# Fitting a helical minibinder to a DUF1871 protein

How can a binder cover a surface that mixes acidic side chains, hydrophobic groups and bare backbone? Carboxylates are costly to bury without a partner, and glycines offer no side chain to grip. A site on a DUF1871 family protein from Planctomycetota posed this problem.

Target sequence: MSLLSRKDYDKAIKVVTGVIHRWDPYGLLAGGAPQEEFDSEIQSLVAQIPRIDSKTDAAHAVSRIFSSAFEAETFTVKKCRDVGNGLHAALVAAGIIEA

Starting minibinder: SILEKLFELAKKEAEIVFEDFRPKIKEAFNEGDENKLKKVRRKAFKIAILKFKEIVIENPDLFKTSEIIDIISNFYLKYFWKLIEDYIEELKKQ

Predicted complex (target, then binder):
Amino acid sequence: MSLLSRKDYDKAIKVVTGVIHRWDPYGLLAGGAPQEEFDSEIQSLVAQIPRIDSKTDAAHAVSRIFSSAFEAETFTVKKCRDVGNGLHAALVAAGIIEA
Amino acid sequence: SILEKLFELAKKEAEIVFEDFRPKIKEAFNEGDENKLKKVRRKAFKIAILKFKEIVIENPDLFKTSEIIDIISNFYLKYFWKLIEDYIEELKKQ
Repeated sequence: MSLLSRKDYDKAIKVVTGVIHRWDPYGLLAGGAPQEEFDSEIQSLVAQIPRIDSKTDAAHAVSRIFSSAFEAETFTVKKCRDVGNGLHAALVAAGIIEA
Repeated sequence: SILEKLFELAKKEAEIVFEDFRPKIKEAFNEGDENKLKKVRRKAFKIAILKFKEIVIENPDLFKTSEIIDIISNFYLKYFWKLIEDYIEELKKQ
């Protein structure tokens, strides 16, 4: 596992924030919610990064976190596949995890 | 004007959805559970979005363009969010 310095943590937060804000589940941000609306879920996802080796791992992490924060039927693993793939790709592109 | 009618319709419909959620918001607030309150707000917003889609379908003579739909949707959702936030602030003062 790579060392998570303050700089590495801030980078991970920024990357995950970008993915979640583009996704904007329920359209909360578009509807006027503050920019901090998803901060709790973003922090939880960053904490799961050491357990994310694959697109499937990413989809499961998103599904688990958002099922807990919202409703399970809206955030099944299948429904989180696209955002999970995007999260994995973003983390790989940023050099946070290996391909 | 049609636009004035659309803004008034949006306000009325947002208030109707908000009134359905008012007691649930109060219950979650009184329990002191910030996570429960957050989930009730998120569910209320989901229902408001679904209701707006129904309003568009039911009023095709008013919602003739995607531009009109976007303008009114944006107003409706921001107004709905304000109704919830104002009520929570009211509860904090009680």

No binder here was made or assayed; all structures and outcomes were computed. The 94-residue starting design met the target through its second and third helices, and each step changed the binder that was then the running best.

## Step 1: F45K+K46L+L77F

Binder Phe45 rested on target Leu28 and Gly31, and binder Leu77 on that same glycine. Binder Lys46 lay against target Tyr26, paired with Glu71 and hydrogen-bonded to Thr74. Against the running best, F45K+K46L+L77F was predicted to leave a far poorer binder. No reliable binding pose emerged. Losing both a ring and a salt bridge probably hurt, but the three effects could not be separated.

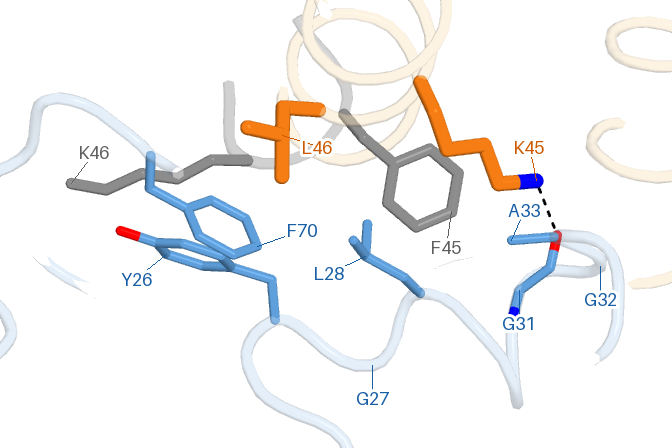
F45K and K46L near target Tyr26, Leu28 and Gly31, with old side chains gray, new ones orange and target residues blue. Only one of the repeated predictions is pictured each time, with dashes for its possible hydrogen bonds; only those that persist from model to model count as bonds in the text.

## Step 2: K78E

Binder Lys78 only grazed target Gly31 and Gly32. The K78E variant was dropped, as it was predicted to bind worse. The glutamate still brushed target Gly31, so the cost may have come from bringing negative charge toward an acidic surface.

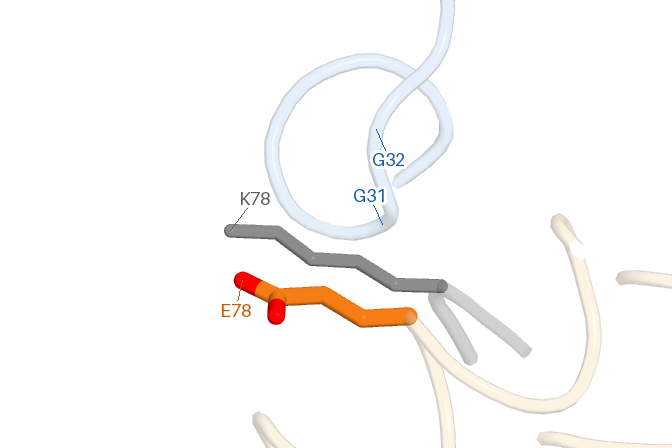
K78E beside target Gly31 and Gly32.

## Step 3: N35E+K78R

Binder Asn35 had no lasting target contact, while Lys78 skimmed the target's glycines. The N35E+K78R variant's computed affinity seemed lower than the running best's. The new arginine settled on target Gly31, but binder Arg41 lost its salt bridge to target Glu37. Neither change could be blamed individually.

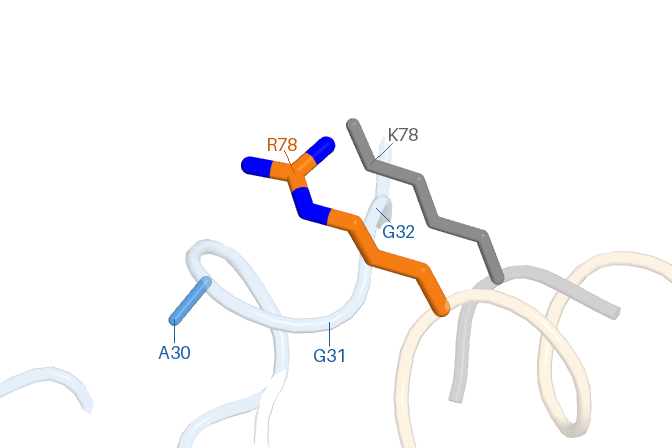
K78R near target Ala30, Gly31 and Gly32.

## Step 4: R42Q+K43E+K78L

Binder Arg42 lay against target Tyr26, Leu28 and Phe70, formed salt bridges with Glu37 and Glu41, and hydrogen-bonded to the Glu37 backbone. Binder Lys43 grazed target Glu71, and binder Lys78 the glycines. R42Q+K43E+K78L was predicted to leave a much poorer binder than the running best. The variant could not be placed with confidence, plausibly because three positive charges had gone from beside an acidic site.

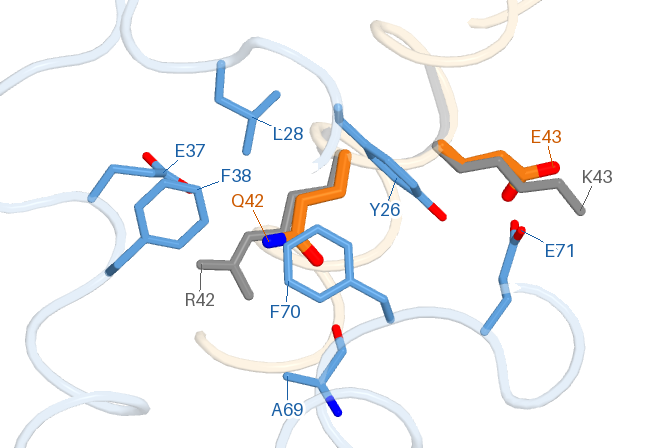
R42Q and K43E, with the variant laid onto the earlier pose, near target Leu28, Glu37, Phe70 and Glu71.

## Step 5: K38E+L77F+K78A

Binder Lys38 formed a salt bridge with target Glu41; binder Leu77 and, more faintly, Lys78 met target Gly31. The K38E+L77F+K78A variant was dropped, with far worse predicted binding. It found no dependable pose. Repulsion between the new glutamate and target Glu41 was one possible cause, and crowding by the phenylalanine another.

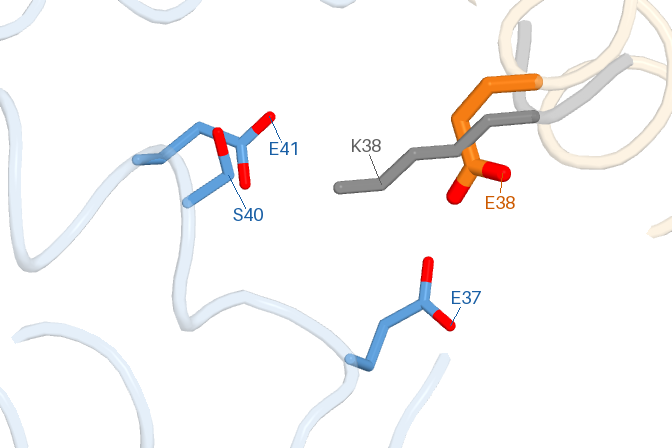
K38E near target Glu37, Ser40 and Glu41.

## Step 6: I49L+K78R

Binder Ile49 leaned on target Tyr26, and binder Lys78 just reached the glycines. The I49L+K78R variant's modelled affinity appeared higher than the running best's, and both changes were carried forward.

The leucine kept the tyrosine contact, while the arginine lay on target Gly31 and hydrogen-bonded to the Ala30 backbone. Binder Lys38 gained a hydrogen bond to the backbone of target Glu37, although binder Lys39 let go of target Ser68 and Ala69, and binder Arg41 again lost its salt bridge. Arginine suits exposed carbonyls, but given step 3, the benefit probably depended on the leucine or on the pairing.

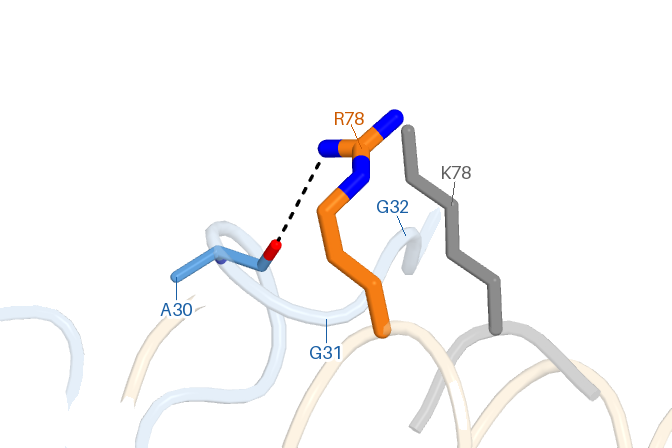
K78R alongside target Ala30, Gly31 and Gly32.

## Step 7: K5E+E15K+N35E

Binder Lys5 and Glu15, in the first helix, and Asn35, in the second, had no persistent target partners. Against the running best, K5E+E15K+N35E was predicted to give a better binder, and all three changes stayed. The new residues also lacked steady contacts, though binder Arg42 regained its packing against target Leu28. Any benefit was presumably indirect.

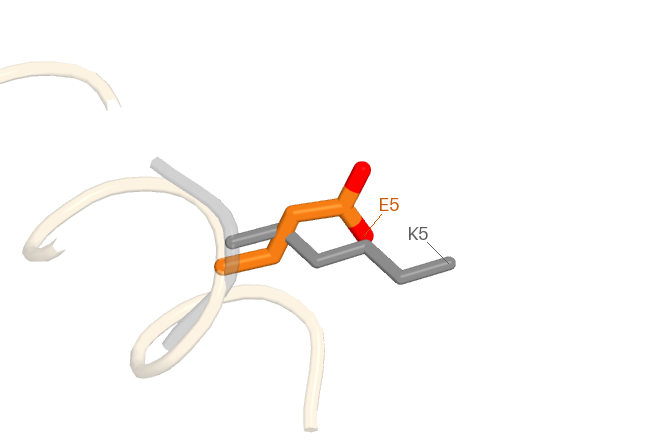
K5E, with no target residue close enough to draw.

## Step 8: R42L+L77W

Binder Arg42 engaged target Leu28, Phe70, Glu37 and Glu41, while binder Leu77 now only brushed target Tyr26, Gly27, Ala30 and Gly31. The R42L+L77W variant was dropped, being predicted to bind far worse. Its placement was uncertain. Leucine cannot replace arginine's salt bridges, and tryptophan may have been too bulky so near the target backbone.

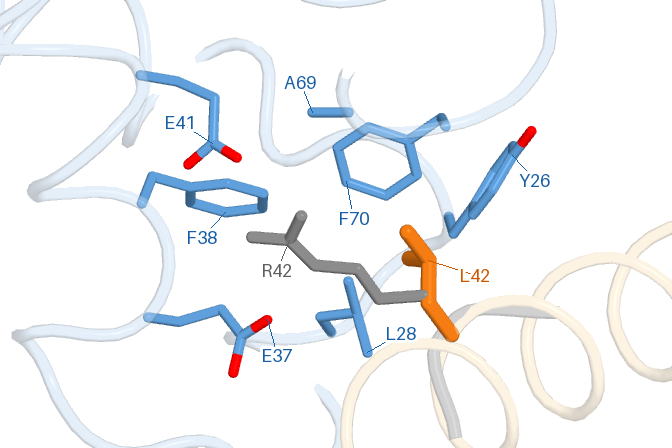
R42L, with the variant laid onto the earlier pose, near target Leu28, Glu37, Glu41 and Phe70.

## Step 9: K43P+F45Y+N74A

Binder Phe45 covered target Gly27, Leu28 and Gly31; binder Lys43 and Asn74 lightly touched target Glu71 and Ala30, respectively. The K43P+F45Y+N74A variant's predicted affinity seemed far below the running best's. No convincing complex resulted. Proline lacks the amide hydrogen a helix needs and may have distorted the main binding helix, though the other changes could also have contributed.

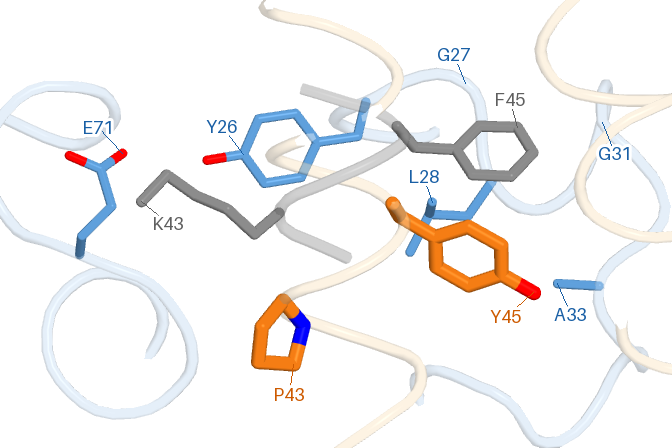
F45Y and K43P near target Gly27, Leu28, Gly31 and Glu71.

## Step 10: V40I+K46L

Binder Val40 made no regular target contact, whereas Lys46 reached target Tyr26, Glu71, Thr74 and now Glu73. V40I+K46L was predicted to leave a far poorer binder than the running best. The isoleucine gained no partner, and the leucine kept only the tyrosine. Binder Arg78 and Trp81 gained hydrogen bonds to the target backbone, while binder Arg42 and Phe45 lost some packing. The missing salt bridges were the likeliest cause.

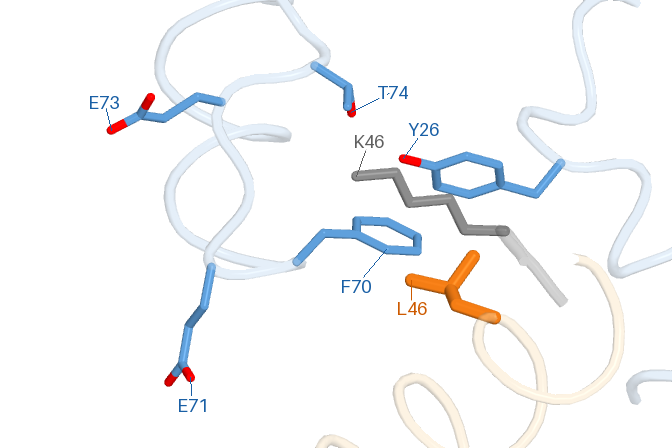
K46L near target Tyr26, Glu71, Glu73 and Thr74.

## Step 11: S73K

Binder Ser73, in the third helix, had no stable contact with the target. The S73K variant was a keeper, predicted to bind far better, and became the running best. The lysine had no steady partner either. Binder Leu77 settled onto target Gly27, and binder Lys46 lost its hydrogen bond to target Thr74. These shifts hardly explained so large a gain; longer-range attraction to the acidic target was a possibility.

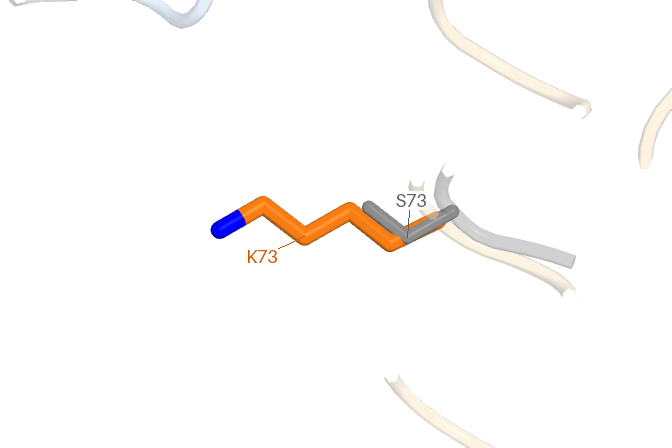
S73K, with no target residue near enough to show.

## Step 12: K46I+I57K+I84L

Binder Lys46 rested on target Tyr26 and paired with Glu71 and Glu73; binder Ile57 and Ile84 lacked lasting target contacts. The K46I+I57K+I84L variant's computed affinity appeared far lower than the running best's. The pose shifted, with the new isoleucine against target Tyr26 and Phe70. Binder Lys39 picked up target Glu71, but binder Leu49 and Leu77 lost packing. Removing the charge at binder position 46 was again a suspect.

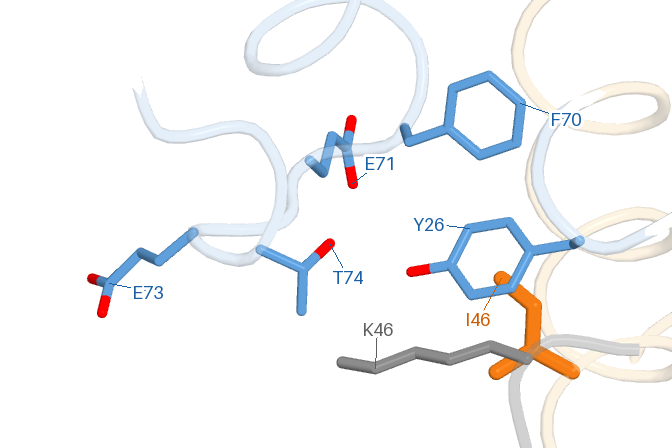
K46I near target Tyr26, Phe70, Glu71 and Glu73.

## Step 13: K46I

Here binder Lys46, with the same tyrosine and glutamate partners, changed alone. Against the running best, K46I was predicted to leave a much poorer binder. The isoleucine met target Tyr26 and Phe70, but the salt bridges vanished, and binder Phe45 and Leu77 came off target Gly27. With the change isolated, it seemed that hydrophobic contact could not substitute for charge pairing here.

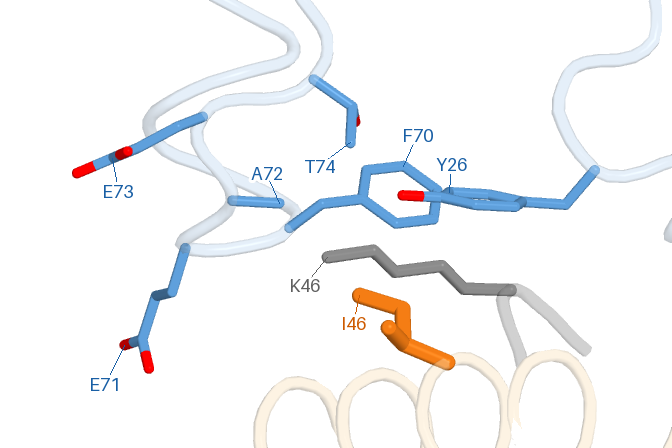
K46I beside target Tyr26, Phe70, Glu71 and Glu73.

## Step 14: K53F

Binder Lys53, in the second helix, had no consistent target partner. The K53F variant brought no clear gain or loss in predicted binding and was not kept. The phenylalanine also stayed out of contact, which probably explained the indifference.

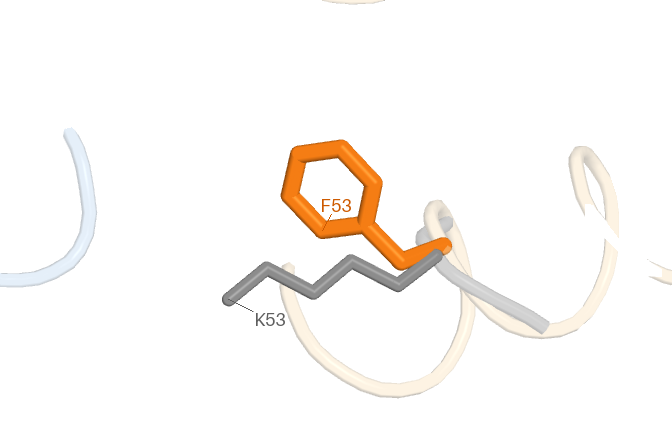
K53F, with no target residue within drawing range.

## Step 15: D86E

Binder Asp86, in the third helix, made no sustained target contact. The D86E variant's modelled affinity seemed about the same as that of the running best, which stood. The glutamate preserved the charge and found no partner, so the target likely saw little difference.

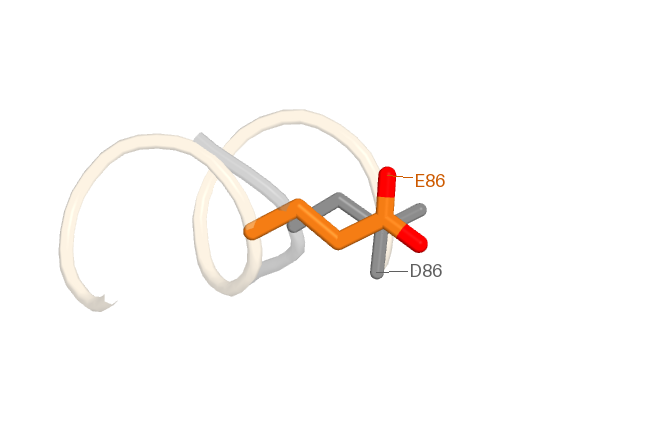
D86E, with no target residue close enough to appear.

## Step 16: K38A

Binder Lys38 lay along target Glu37 and hydrogen-bonded to its backbone. Against the running best, K38A was predicted to leave a far poorer binder. The alanine held neither contact, and the pose moved. Binder Arg41 reached target Pro34 and Glu37, while binder Phe45 traded target Gly27 and Gly31 for Tyr26, which binder Lys46 released. The replaced lysine may have kept the helix in register.

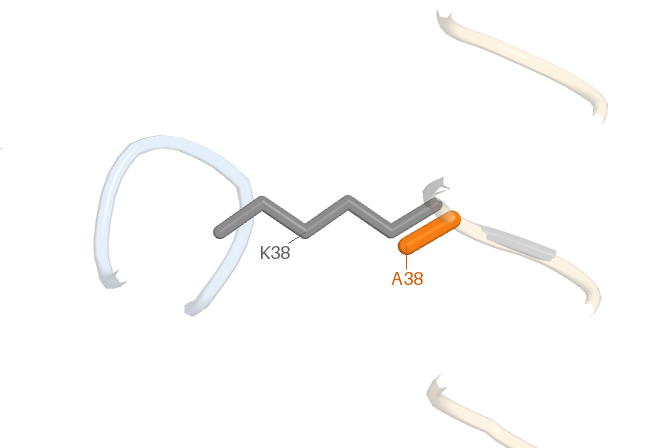
K38A, with the old binder laid onto the new pose and no target residue close enough to draw.

## Step 17: F45Y

Binder Phe45 sat over target Gly27, Leu28 and Gly31. The F45Y variant was dropped, as it was expected to bind far worse. The tyrosine retained only target Leu28, and binder Leu77 lost target Gly27. A ring lying so close to backbone probably had little room for an added hydroxyl.

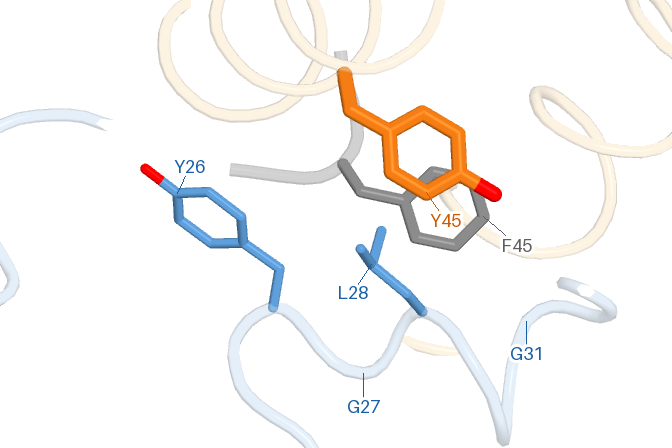
F45Y near target Tyr26, Gly27, Leu28 and Gly31.

## What this target wants from a binder

The overall best came from step 11. It carried K5E+E15K+N35E+I49L+S73K+K78R, had a confidently modelled interface, and was predicted to bind far better than the start.

Final sequence: SILEELFELAKKEAKIVFEDFRPKIKEAFNEGDEEKLKKVRRKAFKIALLKFKEIVIENPDLFKTSEIIDIIKNFYLRYFWKLIEDYIEELKKQ

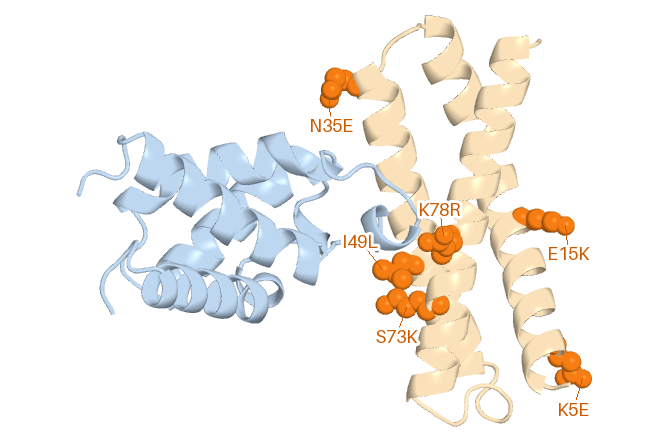
The final complex, with the target pale blue, the binder pale orange and side chains that differ from the start as orange spheres.

The predictions favored long, positive side chains along the binder's second helix: Lys38 against target Glu37, Arg42 paired with target Glu37 and Glu41, and Lys46 with target Glu71 and Glu73. Such residues offer both a stem for packing and a charged tip. Single changes supported binder Lys38 and Lys46, whereas Arg42 was only replaced in combination.

They also favored close packing over the target's glycine-rich stretch. Binder Phe45 covered target Gly27, Leu28 and Gly31; binder Leu49, Leu77 and Arg78 met target Tyr26, Gly27 and Gly31, respectively; and binder Trp81, never varied, spanned target Gly31 to Pro34. Lysine at binder position 73 helped without any steady contact.

On the binder, the predictions argued against alanine at 38, a hydroxyl on the ring at 45, aliphatic replacements at 46 and negative charge at 78. Proline at 43 and aromatics at 77 also looked risky, although neither was tried alone.